Biochemist: The target is a PadR family transcriptional regulator from an Acidobacteriota bacterium: MARSLLTDFELMILLATLRVGEGAYGVAIAREIERTGGRRVVLGAVYTALDRLERNGLVTSTVGEPTAERGGRAKRIFEVTPVGVRAVRSTQNALVSLWTGLPELKGAPS

The starting nanobody, numbered sequentially, is: QVQLQESGGGLVQAGGSLRLSCAASGSITSDSLMGWYRQAPGKQREFVAISYKGKPYYAGSVKGRFTISRDNAKNTVYLQMNSLEPEDTAVYYCNVHPDTPKYWGQGTQVTVSA

The structures and binding effects discussed here may be plausible, but all are computed rather than measured.

What does P101H do in the binder's CDR3?

Structural biologist: Computed binding stays about level. Neither proline nor histidine makes lasting contact here. Nearby, the binder's Asp99 gains a backbone hydrogen bond to target Arg86, while its His97 loses a hydrogen bond to that arginine. Pro101 stays.

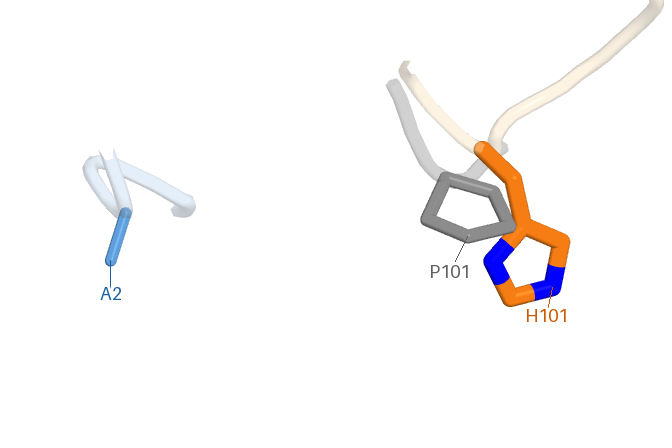
P101H beside target Ala2, with the old side chain gray, the new one orange and the target blue. Here and below, any dashes link polar atoms that lie close in one sampled model; only those that persist from model to model count as bonds in the text.

Biochemist: And D99H, in the same loop?

Structural biologist: It ranks about the same and is not kept. Asp99 only grazes target Arg86, and histidine finds no stable partner. The binder's His97 again loses a hydrogen bond to Arg86.

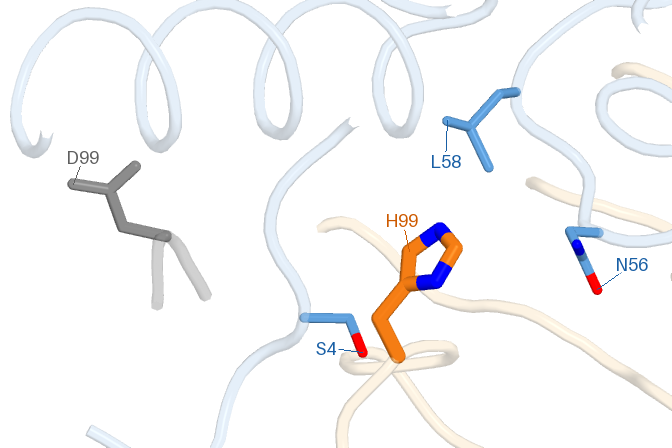
D99H with target Ser4, Asn56 and Leu58, the old binder overlaid on the new pose.

Biochemist: What about K55S in CDR2?

Structural biologist: Computed binding goes down, so Lys55 stays. It forms a salt bridge with target Glu79 that short, neutral serine cannot make, which probably explains the loss. The binder's Leu33 also loses contact with target Arg86, although its Lys63 now meets target Thr62.

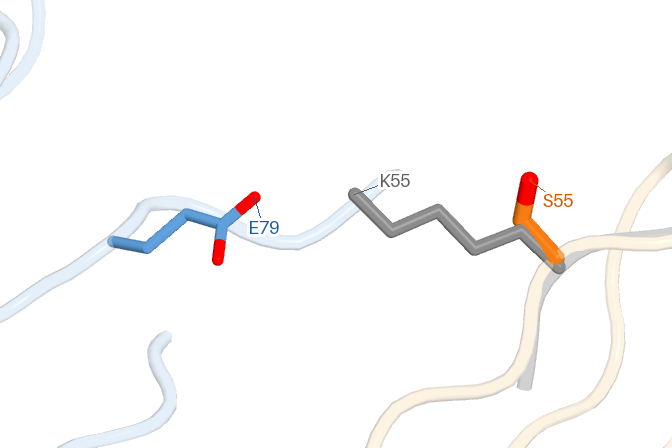
K55S with target Glu79.

Biochemist: How does Y57E+D99N+T100S fare?

Structural biologist: It is a large predicted loss and is dropped. Tyr57 in CDR2 rests against target Thr81 and Pro82, whereas the two CDR3 residues hardly reach the target. Trading the ring for an acid near target Glu79 may be responsible, but the variant cannot be placed reliably, so its contacts are unknown.

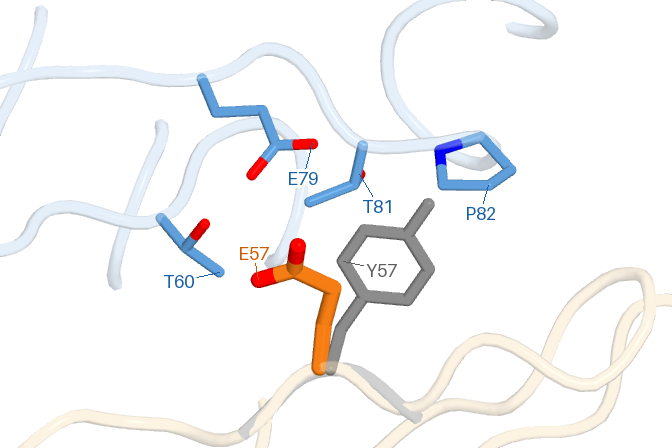
Y57E overlaid on the earlier pose, with target Thr60, Glu79, Thr81 and Pro82.

Biochemist: What happens with L33W+I50V+Y57D+P101L?

Structural biologist: It ranks far lower, with no dependable binding pose, and the parent sequence stands. Leu33 in CDR1 sits against target Pro82, Val83 and Arg86, where tryptophan may be too bulky. The binder's Tyr57 also becomes an acid again, so no single substitution can be blamed.

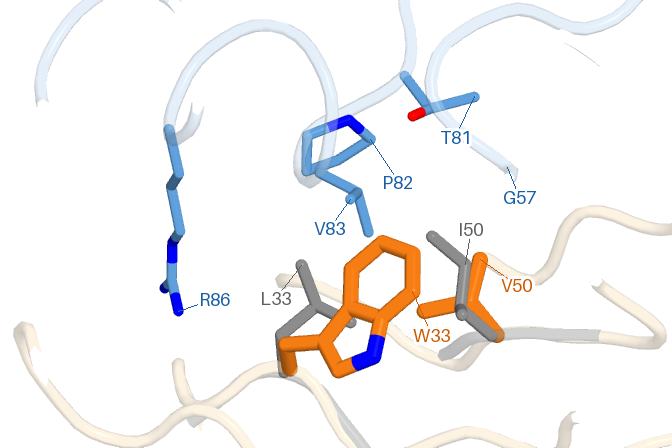
L33W+I50V overlaid on the earlier pose, with target Pro82, Val83 and Arg86.

Biochemist: And H97Q+D99G+K102I in CDR3?

Structural biologist: Computed binding goes up, and this becomes the parent sequence. Gln97 keeps histidine's backbone hydrogen bond to target Arg86, gives up its other contacts there and bonds to target Arg3. Gly99 adds a backbone hydrogen bond to Arg86. Where Lys102 only brushes target Val83, Ile102 pairs backbones with target Met1 and lies against Arg3. Engaging the target's N-terminus plausibly helps, though the substitutions share the credit.

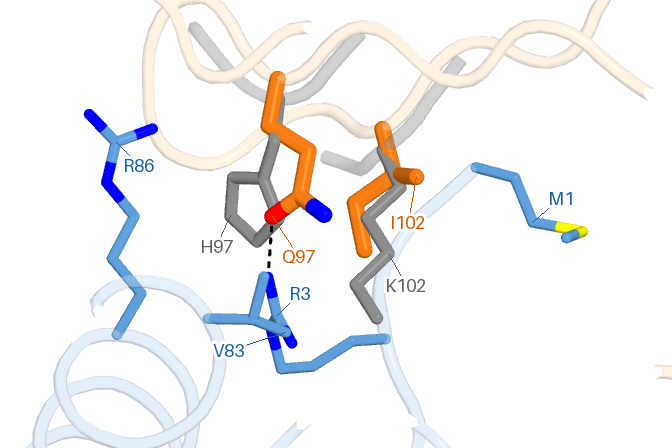
H97Q+K102I with target Met1, Arg3, Val83 and Arg86.

Biochemist: What does L33S+I50F+Y57R do?

Structural biologist: It is expected to hurt badly and is not kept. In the parent sequence, these three residues together cover target Thr60, Thr81, Pro82, Val83 and Arg86. Changing their size and polarity at once probably spoils that fit, though no trustworthy pose emerges to show how.

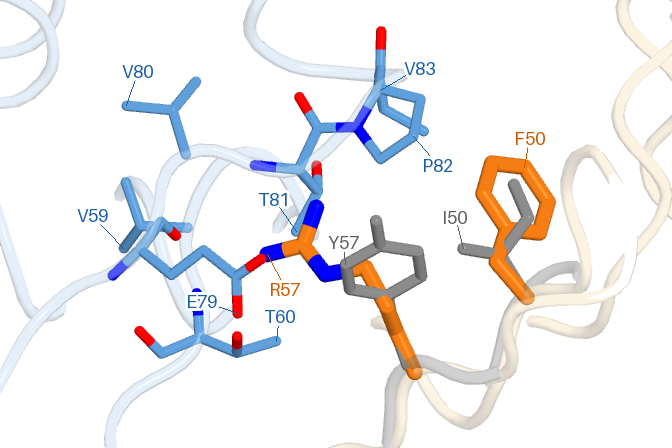
I50F+Y57R overlaid on the earlier pose, with target Thr60, Thr81, Pro82 and Val83.

Biochemist: How about Y52W in CDR2?

Structural biologist: The ranking hardly moves, so Tyr52 remains. Either ring leans on target Pro82, suggesting that a larger one adds little. The binder's Gly99 loses its backbone hydrogen bond to target Arg86.

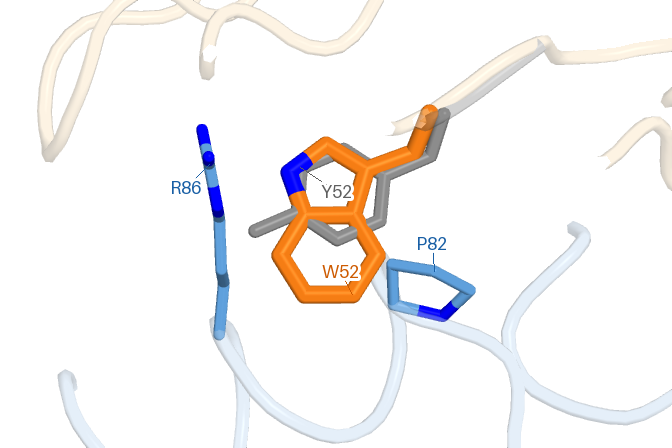
Y52W with target Pro82 and Arg86.

Biochemist: And L33I?

Structural biologist: That is a predicted gain, and it joins the parent sequence. Like leucine, isoleucine contacts target Pro82, Val83 and Arg86. In the binder's framework, Gln44 gains packing against target Arg55, and Phe47 trades target Asn56 for Thr60. Branching closer to the backbone may seat the binder better, but the contacts do not settle the reason.

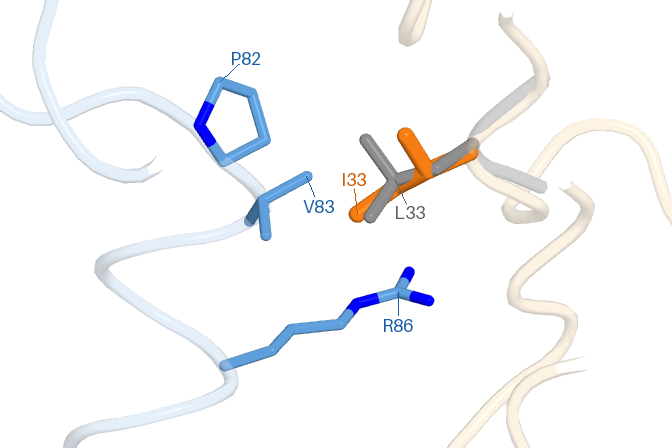
L33I with target Pro82, Val83 and Arg86.

Biochemist: What comes of I50Q+Q97E+G99Y+I102L?

Structural biologist: Computed binding falls sharply, and the variant is dropped. Gln50 keeps isoleucine's contact with target Val83 and adds hydrogen bonds to the backbone of target Gly57 and Val83, while Tyr99 rests on target Arg86. However, Glu97 and Leu102 both lose hold of target Arg3. That loss, or the cost of burying a polar glutamine, may outweigh the new contacts.

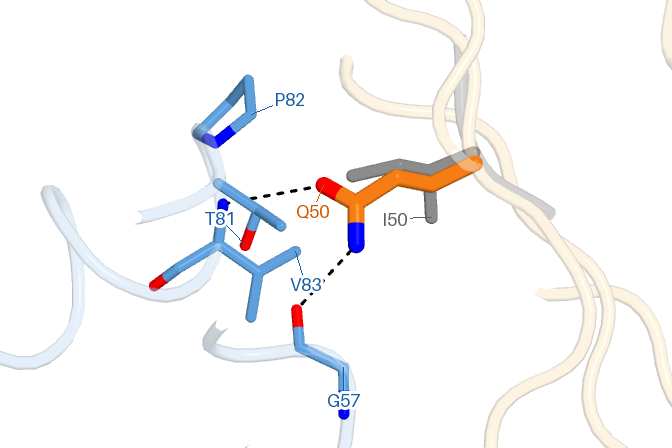
I50Q with target Gly57, Thr81, Pro82 and Val83.

Biochemist: And Y52H+Q97N+I102N?

Structural biologist: It ranks level with the parent sequence, which stays. His52 preserves the ring contact with target Pro82. Asn97 hydrogen-bonds to target Arg86 in place of Arg3, and Asn102 loses isoleucine's packing against Arg3. Losing those Arg3 contacts is therefore not always costly, perhaps because the new bond compensates.

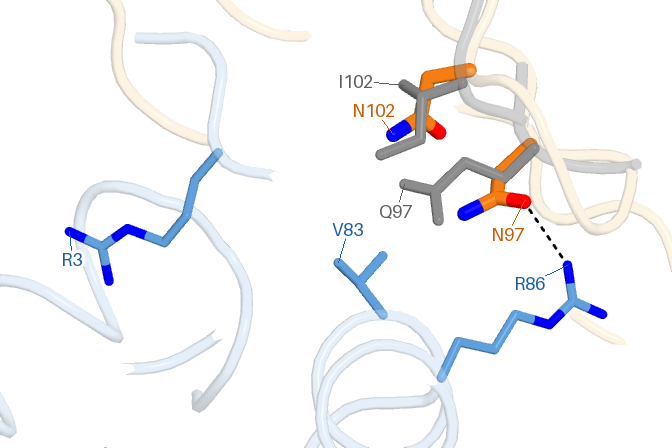
Q97N+I102N with target Arg3, Val83 and Arg86.

Biochemist: What about Y57K+P98E+T100E+Y103R?

Structural biologist: Computed binding is essentially unchanged, and nothing carries forward. Lys57 gives up tyrosine's packing against target Thr81 and Pro82 but takes over the salt bridge to target Glu79 from the binder's Lys55. The three CDR3 positions remain marginal or out of contact. Tyr57 thus seems replaceable in this setting.

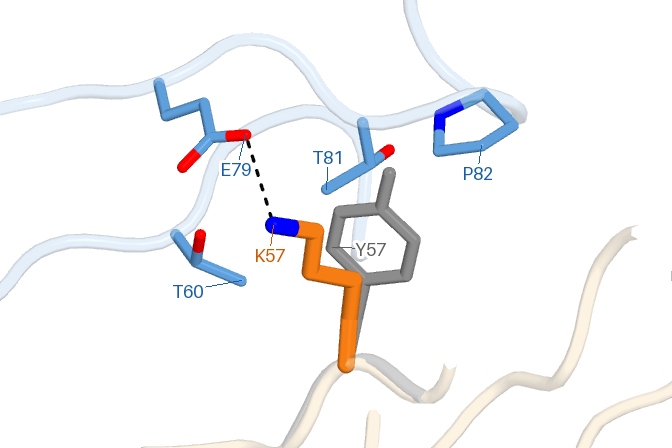
Y57K with target Thr60, Glu79, Thr81 and Pro82.

Biochemist: How does I33L+G99A+T100Y+Y103D compare?

Structural biologist: It ranks much lower and is set aside. Leu33 touches the same residues as isoleucine but reverses an earlier predicted gain. None of the new CDR3 residues holds the target, the binder's Ile102 slips off target Arg3, and its Tyr37 loses its contacts with target Asn56. The damage may have several sources.

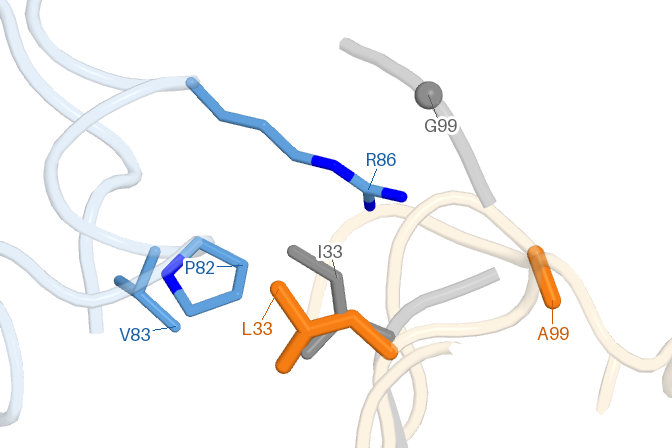
I33L+G99A with target Pro82, Val83 and Arg86.

Biochemist: And P101T?

Structural biologist: No real change is predicted, so it is not kept. Threonine, like proline, only skims target Met1, although the binder's Ile102 gains a backbone hydrogen bond with that methionine.

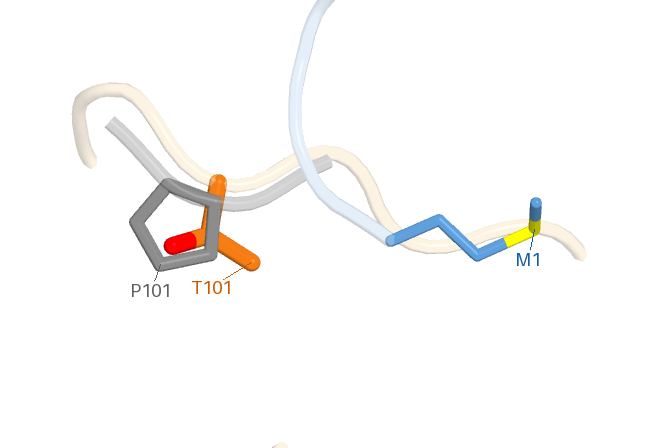
P101T with target Met1.

Biochemist: What does P98E+G99E+T100D+P101T do?

Structural biologist: It is expected to help and becomes the parent sequence. Binder positions 99 and 100, previously marginal, now engage target Arg3: Glu99 through a backbone hydrogen bond, Asp100 through backbone pairing and a salt bridge. Ile102 pairs backbones with target Met1, while Glu98 and Thr101 stay peripheral. An acidic loop plausibly suits this arginine-bearing surface, but placement seems to matter, since the earlier variant with Glu98 and Glu100 ranks no higher.

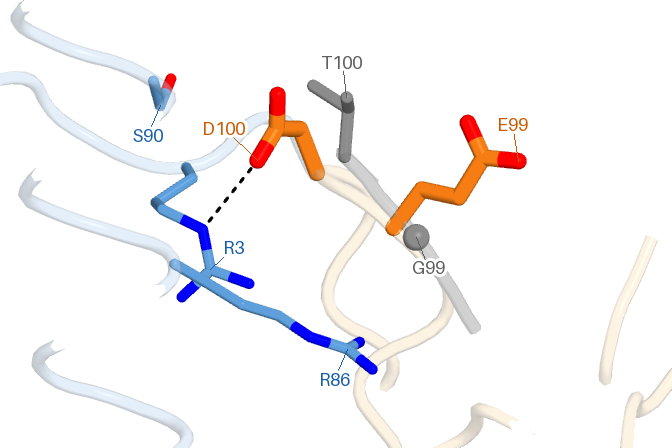
G99E+T100D with target Arg3, Arg86 and Ser90.

Biochemist: What about I33Q?

Structural biologist: Computed binding drops steeply, leaving no reliable pose, so Ile33 stays. Isoleucine offers nonpolar surface to target Pro82, Val83 and Arg86, and a polar amide probably suits that patch poorly. As a lone substitution, it shows how sensitive the prediction is to this position.

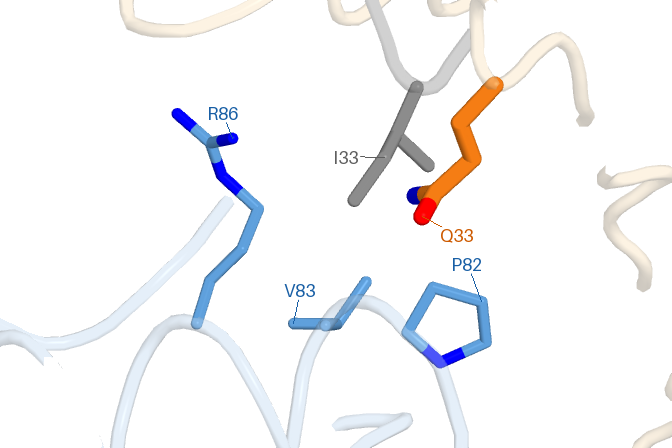
I33Q with target Pro82, Val83 and Arg86.

Biochemist: And D31Q+I33K+E99L?

Structural biologist: The predicted loss is large, and the parent sequence stands. Asp31 in CDR1 has a salt bridge and a backbone hydrogen bond with target Arg86. The variant removes that charge, puts lysine on the nonpolar patch and takes an acid from beside target Arg3. Any of these could hurt, and its pose is too uncertain to say more.

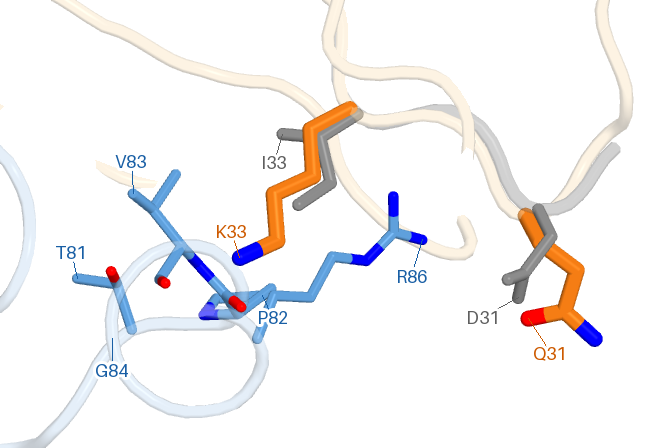
D31Q+I33K overlaid on the earlier pose, with target Pro82, Val83 and Arg86.

Biochemist: How does S32Y+I33Q+D100S+I102W fare?

Structural biologist: It ranks far lower and is not kept. I33Q could be enough, given its effect alone. The variant also removes Asp100's charge and enlarges both Ser32, which grazes target Arg86, and Ile102, which lies against target Arg3. Without a credible pose, their effects remain unclear.

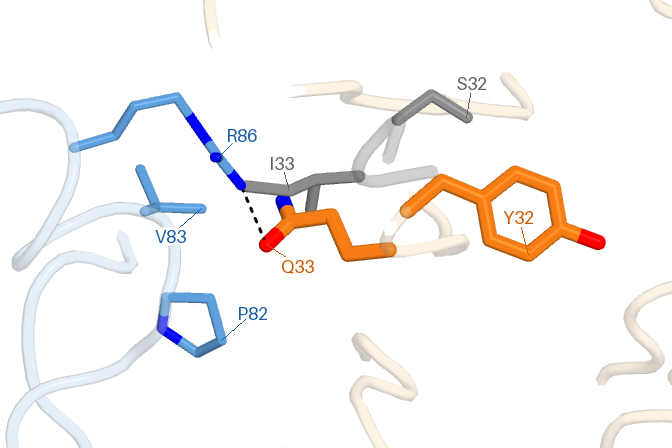
S32Y+I33Q with target Pro82, Val83 and Arg86.

Biochemist: Which design ranks highest overall?

Structural biologist: The one carrying L33I+H97Q+P98E+D99E+T100D+P101T+K102I: QVQLQESGGGLVQAGGSLRLSCAASGSITSDSIMGWYRQAPGKQREFVAISYKGKPYYAGSVKGRFTISRDNAKNTVYLQMNSLEPEDTAVYYCNVQEEDTIYWGQGTQVTVSA

Its computed binding is far above that of the starting nanobody, and its interface is predicted with confidence.

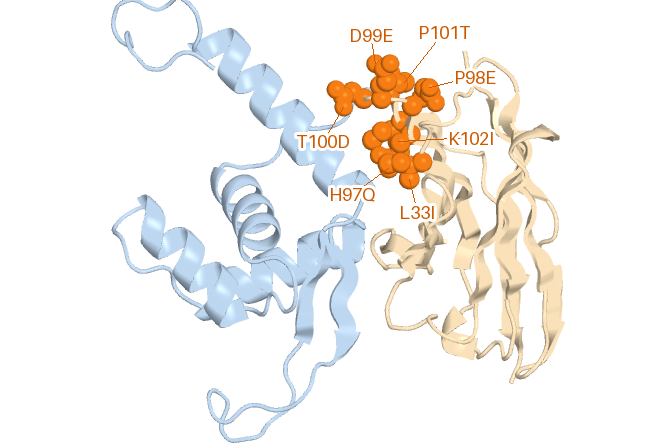
The final complex, with the target pale blue, the binder pale orange and side chains that differ from the start as orange spheres.

Biochemist: What does this target want from a binder?

Structural biologist: The predictions favor an aliphatic side chain at binder position 33, with isoleucine ahead of leucine, against target Pro82, Val83 and Arg86. Around it, they favor Lys55 for target Glu79 and accept several rings at position 52. The best design also retains Asp31 at target Arg86, Tyr57 on target Thr81 and Pro82, and framework residues Tyr37, Gln44, Glu46 and Phe47 around target Arg55 and Asn56, though no variant tests these individually.

In CDR3, the predictions favor reaching target Met1 and Arg3 with polar Gln97, an acidic stretch including Asp100, and hydrophobic Ile102, all supported only in combination. They argue against polar residues at position 33 and against losing the salt bridge to target Glu79. Less certainly, they disfavor a bulky ring at 33, acids at 57 and replacing Ile50.